Mutating a minibinder against a DUF982 protein

The target is a DUF982 domain-containing protein from Alphaproteobacteria.

Target sequence: MRKLPKPTEQELREGPQAVSFLIANGNARQSCILQTSFPTKVQAQRYLLTNWPAVEKMARDALATGAVEDGQIKLVMP

Starting binder: GLKVKEKEKGNLVIFIFSDPNDPEIPIMRYGFRFDKKTGKYYPAFMSRGSAEVPLDYSSKSFSKKELAKYALKEVEEILSDQ

The two are predicted to dock like this:
Amino acid sequence: MRKLPKPTEQELREGPQAVSFLIANGNARQSCILQTSFPTKVQAQRYLLTNWPAVEKMARDALATGAVEDGQIKLVMP
Amino acid sequence: GLKVKEKEKGNLVIFIFSDPNDPEIPIMRYGFRFDKKTGKYYPAFMSRGSAEVPLDYSSKSFSKKELAKYALKEVEEILSDQ
Repeated sequence: MRKLPKPTEQELREGPQAVSFLIANGNARQSCILQTSFPTKVQAQRYLLTNWPAVEKMARDALATGAVEDGQIKLVMP
Repeated sequence: GLKVKEKEKGNLVIFIFSDPNDPEIPIMRYGFRFDKKTGKYYPAFMSRGSAEVPLDYSSKSFSKKELAKYALKEVEEILSDQ
């Protein structure tokens, strides 16, 4: 089992970490952010990549319904 | 196993991983950045599909010959679903 990373001082102050990413929409790129419950950015980023098919589906469903806020799709980790 | 291809662009060395049965479609990429001051390579980013995440939080450094094995290990861990 991989040892869990220790949060930095900044990560401790920020609390649960979010990860930004993009999805393609034809010739356009849609900005997205995924709010996670993880205390470190490393864990949040690994969650995003490990669970990419499910996260992509959530982002595309939000795009299809027009759930865009300030030019960004905002998702919460299930 | 995965098929791997190495690409160099500027100060980046990028490993591109694909399923051998469909080698034209990349599954994941893992990139390292060369730091001229240290003479070492540092993890720079990973990507899967259209998602790309920076790895600038990592302080691990590598020589050129260590890159492929480390990138493969990291990619295989991500693709492993438990």

Every verdict on binding, like every structure, comes from a computed prediction of the interface rather than a measurement.

1. Is S58R predicted to make the binder stick better to the target? No, modelled binding gets worse. The binder's Ser58 lies in a loop without lasting target contact, and with arginine there the binder cannot be placed reliably on the target. The contacts do not explain why. The starting design remains the baseline, the best design so far.

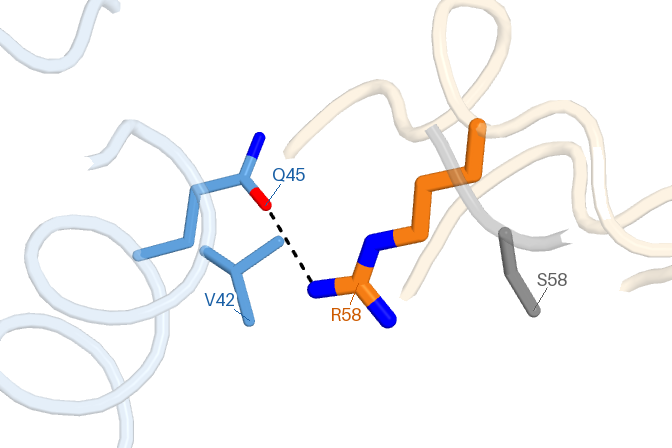
S58R near target Val42 and Gln45, with the old side chain gray, the new one orange and target residues blue. Dashes in these pictures mark polar contacts in a single prediction; some don't hold up in repeat predictions, and the text doesn't count them.

2. Does G49W leave the target bound more firmly in the model than the baseline does? No, far less firmly. Gly49, in a binder loop, only grazes target Trp52, and the mutant has no dependable docked position. The loop may lack room for a large ring, or may need a backbone shape that glycine allows. Glycine stays.

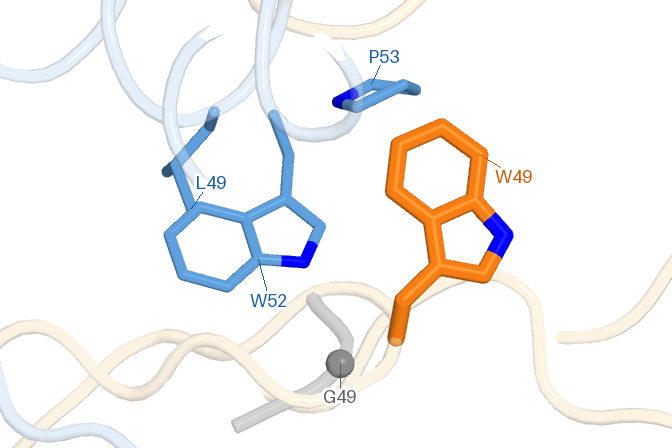
G49W beside target Leu49, Trp52 and Pro53.

3. How does A51I compare with the baseline in predicted affinity? It outperforms it by a wide margin. On the binder's fifth strand, Ala51 rests against target Trp52 alone, whereas isoleucine also reaches target Phe21, Leu48, Val55 and Glu56, probably filling a largely hydrophobic pocket. Next door, binder Ser50 trades its hydrogen bond to target Leu22 for bonds to Ala24 and Glu56, while binder Arg48 loses one to the backbone of target Thr50. This variant becomes the baseline.

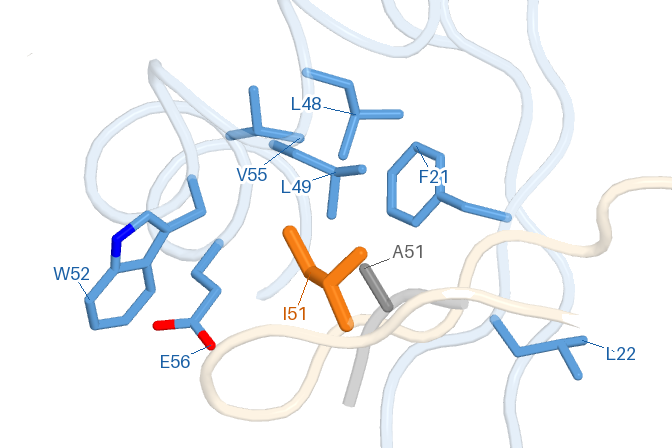
A51I among target Phe21, Leu48, Trp52, Val55 and Glu56.

4. What is the call on M46I/S58R/S80A: keep, cut or indifferent? Keep; predicted binding improves. On the binder's fourth strand, Ile46 lies against target Leu49 as methionine did, perhaps more rigidly. Binder positions 58, in a loop, and 80, in the helix, have no stable partner before or after, and binder Tyr57 stops packing against target Gln45. No single mutation can take the credit. All three enter the baseline, including S58R, which hurt the starting design on its own.

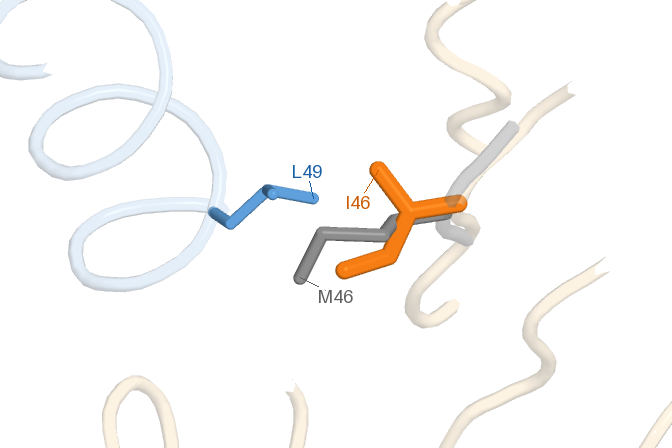
M46I next to target Leu49.

5. Is I51A/Y57D/R58Y expected to tighten the binder's hold? No, predicted binding is much worse. Back at alanine, binder position 51 touches only target Trp52. In the binder's loop, Asp57 loses tyrosine's hydrogen bond to target Gln45, and position 58 stays unengaged. Binder Val53 also slips off target Leu49, and new contacts with target Thr50 do not compensate. Round 3 suggests that the emptied pocket matters, though its share is not isolated here. The baseline stands.

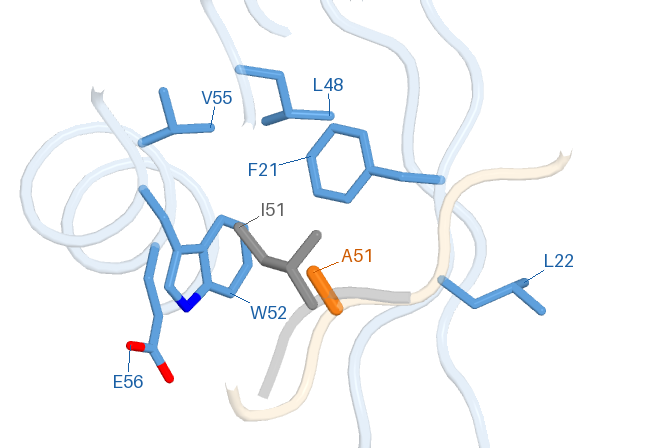
I51A with target Phe21, Leu48, Trp52, Val55 and Glu56.

6. With I46F/V53R/I78W, is the target held more firmly in the model? No, much less firmly, and the set is dropped. In the baseline, the binder's strand residues Ile46 and Val53 and its helix residue Ile78 converge on target Leu49; Val53 also meets target Gln45 and Leu48, and Ile78 meets target Arg46. The mutant yields no trustworthy complex. Two rings and a charge may overload this snug patch, but their effects cannot be separated.

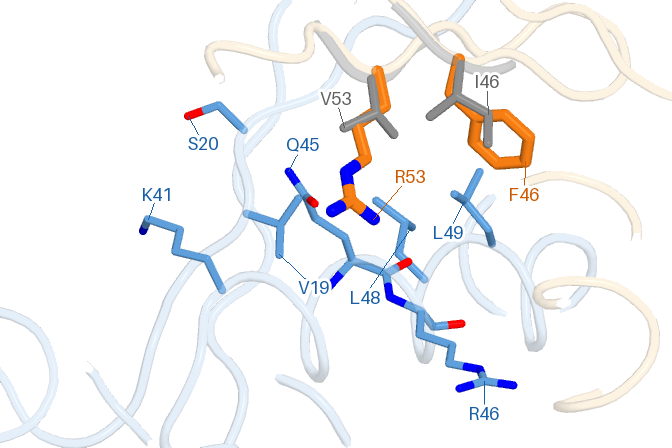
V53R and I46F, laid onto the earlier design's pose, near target Val19, Gln45, Leu48 and Leu49.

7. Where does K40L stand against the baseline in computed affinity? It matches it closely. Neither lysine nor leucine at this site on the binder's fourth strand keeps contact with the target, so the added hydrophobic surface presumably has nothing there to pack against. Lys40 remains.

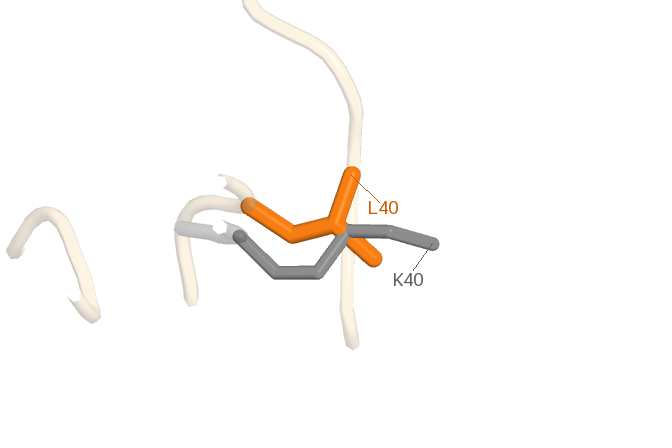
K40L, with no target residue close enough to draw.

8. Keep, cut or indifferent for D22E/K69E/D81G? Indifferent; predicted binding is flat, and the baseline is unchanged. Binder positions 22, in a loop, and 69, in the helix, make no sustained target contact in either form. Further along that helix, Asp81 gives up a salt bridge with target Arg46, and glycine merely brushes target Thr50. The bridge appears dispensable, as ion pairs exposed to water often are.

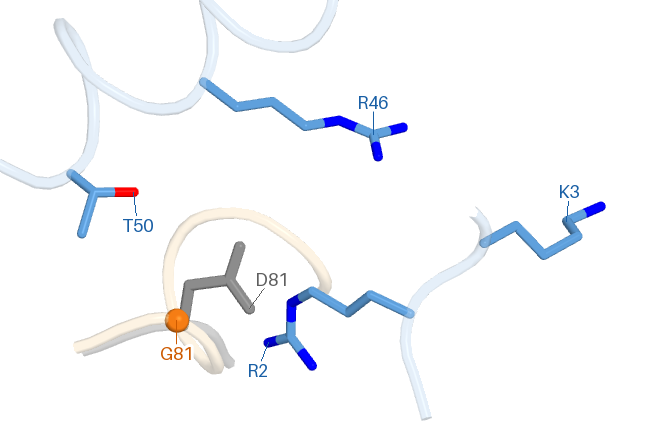
D81G near target Arg2, Lys3, Arg46 and Thr50.

9. Does I78D make the modelled binder stick better? No, it makes predicted binding worse. Ile78 in the binder's helix presses against target Arg46 and Leu49, while aspartate hardly reaches Leu49 and forms no salt bridge with the arginine. Binder Val53 loses target Leu49 too, and a backbone hydrogen bond between binder Ser50 and target Glu56 goes, although binder Gln82 picks up target Thr50. A short, charged side chain seems a poor cover for this nonpolar surface. Ile78 is retained.

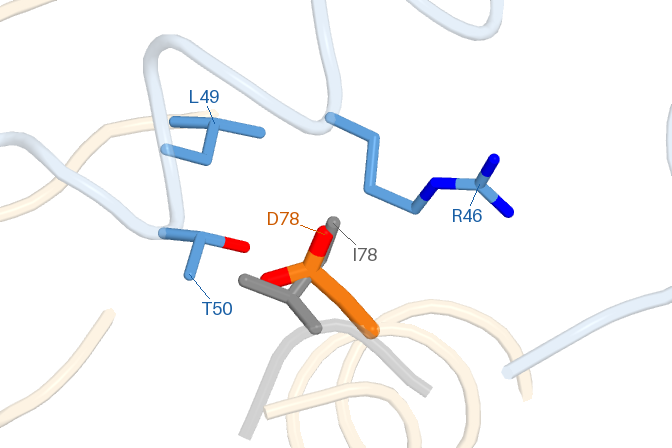
I78D facing target Arg46, Leu49 and Thr50.

10. Is E52R predicted to leave the target more firmly bound? No, about as firmly as before. Glu52, on the binder's fifth strand, forms a salt bridge with target Arg29 and a backbone-to-backbone hydrogen bond with target Leu22. Arginine preserves the backbone bond and lies against Arg29 despite their like charges. The backbone pairing may matter more than the charge. The baseline keeps Glu52.

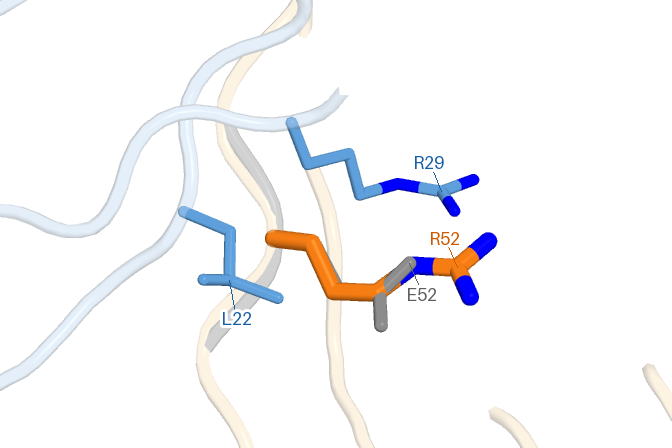
E52R alongside target Leu22 and Arg29.

11. How does the expected affinity of I46W/K73M/I78W compare with the baseline's? It falls far short. On the binder's fourth strand, Trp46 touches target Leu48 as well as Leu49. In its helix, Trp78 adds target Gln45 to Arg46 and Leu49, while position 73 stays out of contact. The added contacts do not explain the loss; possibly the bulky rings fit poorly where isoleucines sat comfortably. None of these mutations is carried forward.

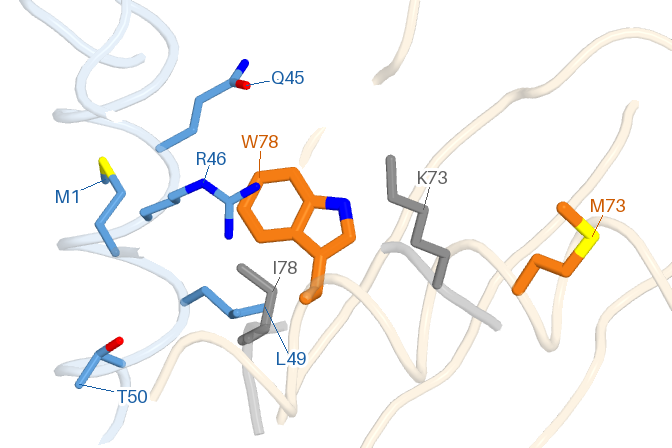
I78W and K73M with target Met1, Gln45, Arg46, Leu49 and Thr50.

12. Is S50A one to keep, one to cut or a matter of indifference? Indifferent; computed binding is level. Alanine in this binder loop loses serine's hydrogen bonds to target Glu56 and Arg60 but retains the backbone pairing with target Ala24. The lost bonds probably add little net benefit, since water can satisfy the same groups. Serine stays.

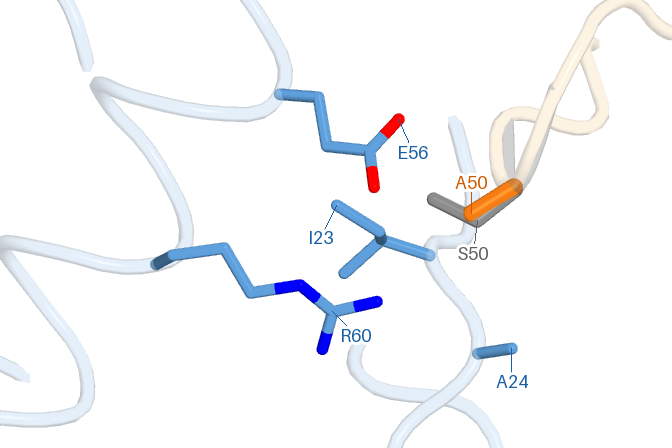
S50A near target Ile23, Ala24, Glu56 and Arg60.

13. Should E77A be expected to strengthen binding? No, predicted binding stays roughly where it was. Glu77 in the binder's helix only skims target Met1 and Arg46, and alanine has no persistent contact, so there was apparently little to lose. The baseline carries on unchanged.

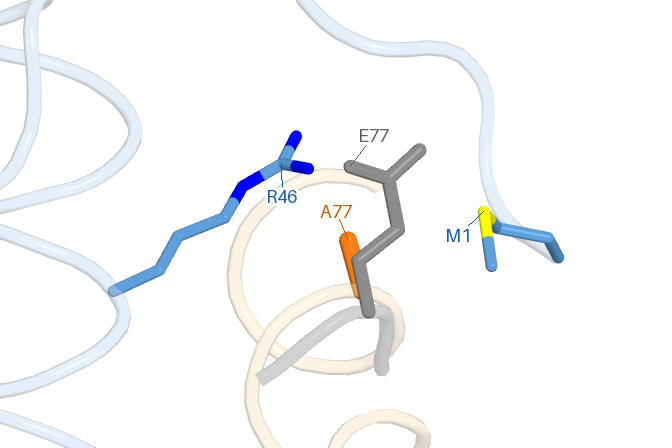
E77A with target Met1 and Arg46.

14. Does I51L grip the target more firmly in the model? No, just about as firmly. Leucine on the binder's fifth strand meets the same target residues as isoleucine, namely Phe21, Leu48, Trp52, Val55 and Glu56, and adds Ile23. The pocket seems to accept either branching pattern in a hydrophobic side chain of this size. Ile51 remains in the baseline.

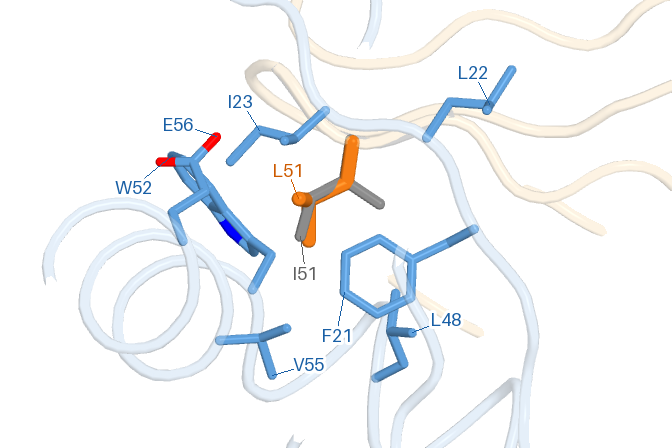
I51L among target Phe21, Ile23, Leu48, Trp52, Val55 and Glu56.

15. How does D81E fare against the baseline in predicted affinity? The two are closely matched. In the binder's helix, the longer glutamate exchanges aspartate's salt bridge to target Arg46 for one to target Arg2, and it both packs against and hydrogen-bonds to target Thr50. As in round 8, the particular partners of this position seem to matter little. Asp81 is kept.

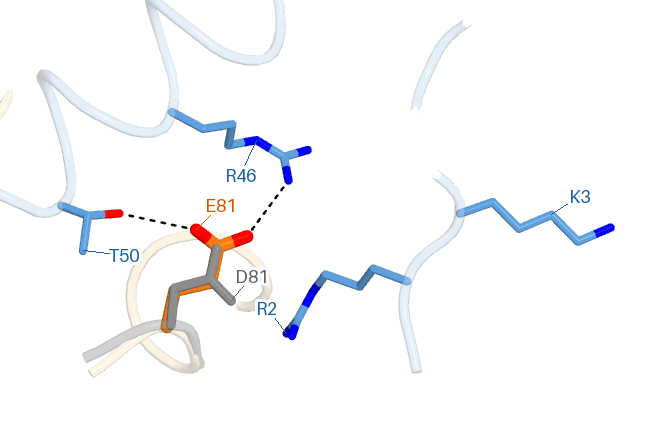
D81E beside target Arg2, Lys3, Arg46 and Thr50.

16. What is the verdict on E52S/K73M/E77Y: keep, cut or indifferent? Indifferent; modelled binding is flat. Binder Ser52 keeps the strand's backbone bond to target Leu22 but lacks the salt bridge to Arg29. In the binder's helix, Met73 now grazes target Arg2, Glu74 gains a salt bridge to it, and Tyr77 settles against target Arg2, Val42 and Arg46, with a backbone hydrogen bond to the last. Binder Val53 loses target Leu48. These gains and losses may cancel, or each may be minor. The baseline holds.

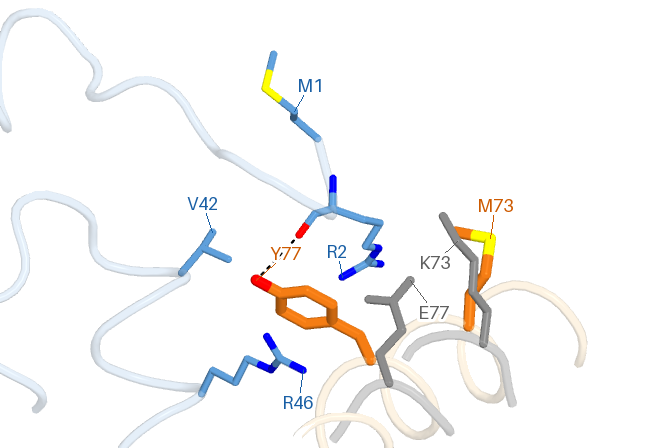
E77Y and K73M near target Met1, Arg2, Val42 and Arg46.

17. Is I51M/V53I/D81A predicted to make the binder stick better? No, computed binding worsens, and the set is dropped. On the binder's fifth strand, Met51 and Ile53 keep the old partners and add target Ile23 and Val19, respectively. In the helix, Ala81 loses the bridge to target Arg46, and binder Ser50 loses its backbone hydrogen bond with target Glu56. Since round 8 tolerates losing that bridge, methionine's flexibility or extra bulk at position 53 is a likelier cause, though neither is tested alone.

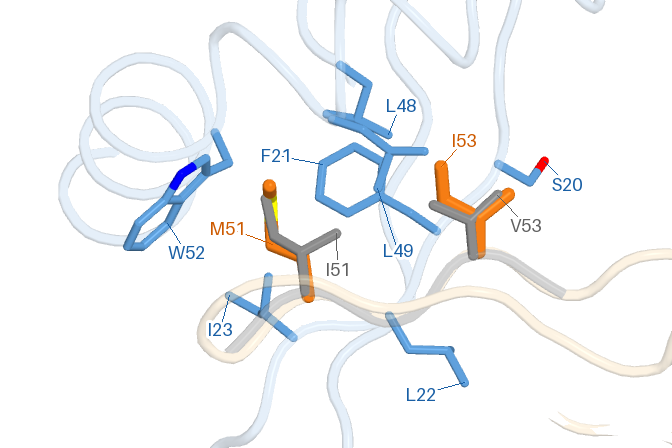
I51M and V53I with target Phe21, Ile23, Leu48, Leu49 and Trp52.

The best design overall is the baseline from round 4, which carries M46I/A51I/S58R/S80A. Its interface is modelled with confidence, and it is predicted to bind far better than the starting design.

Final binder: GLKVKEKEKGNLVIFIFSDPNDPEIPIMRYGFRFDKKTGKYYPAFISRGSIEVPLDYRSKSFSKKELAKYALKEVEEILADQ

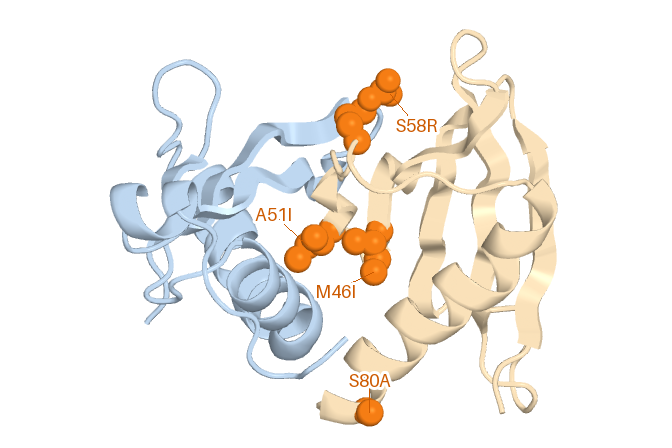
The whole final complex, with the target pale blue, the binder pale orange and the side chains that differ from the start as orange spheres.

The predictions favor, above all, a medium-sized, branched hydrophobic side chain at binder position 51. Isoleucine or leucine suits the pocket formed by target Phe21, Leu48, Trp52, Val55 and Glu56, while alanine appears too small. They also favor compact nonpolar residues around target Leu49, supplied by binder Ile46, Val53 and Ile78, although only position 78 is tested on its own.

Beside this packing, binder positions 50 and 52 pair their backbones with target Ala24 and Leu22, and both tolerate the side chains tried. Binder Arg48 lies against target Leu49 and Trp52, and binder Tyr57 hydrogen-bonds to target Gln45, but their individual worth is unknown. Altering the salt bridges of binder positions 52 and 81 can leave predicted binding about the same.

The predictions argue against tryptophan in place of binder Gly49, aspartate at position 78, and combinations that put large aromatic rings at both 46 and 78. On this target, they reward a good hydrophobic fit more consistently than extra contacts.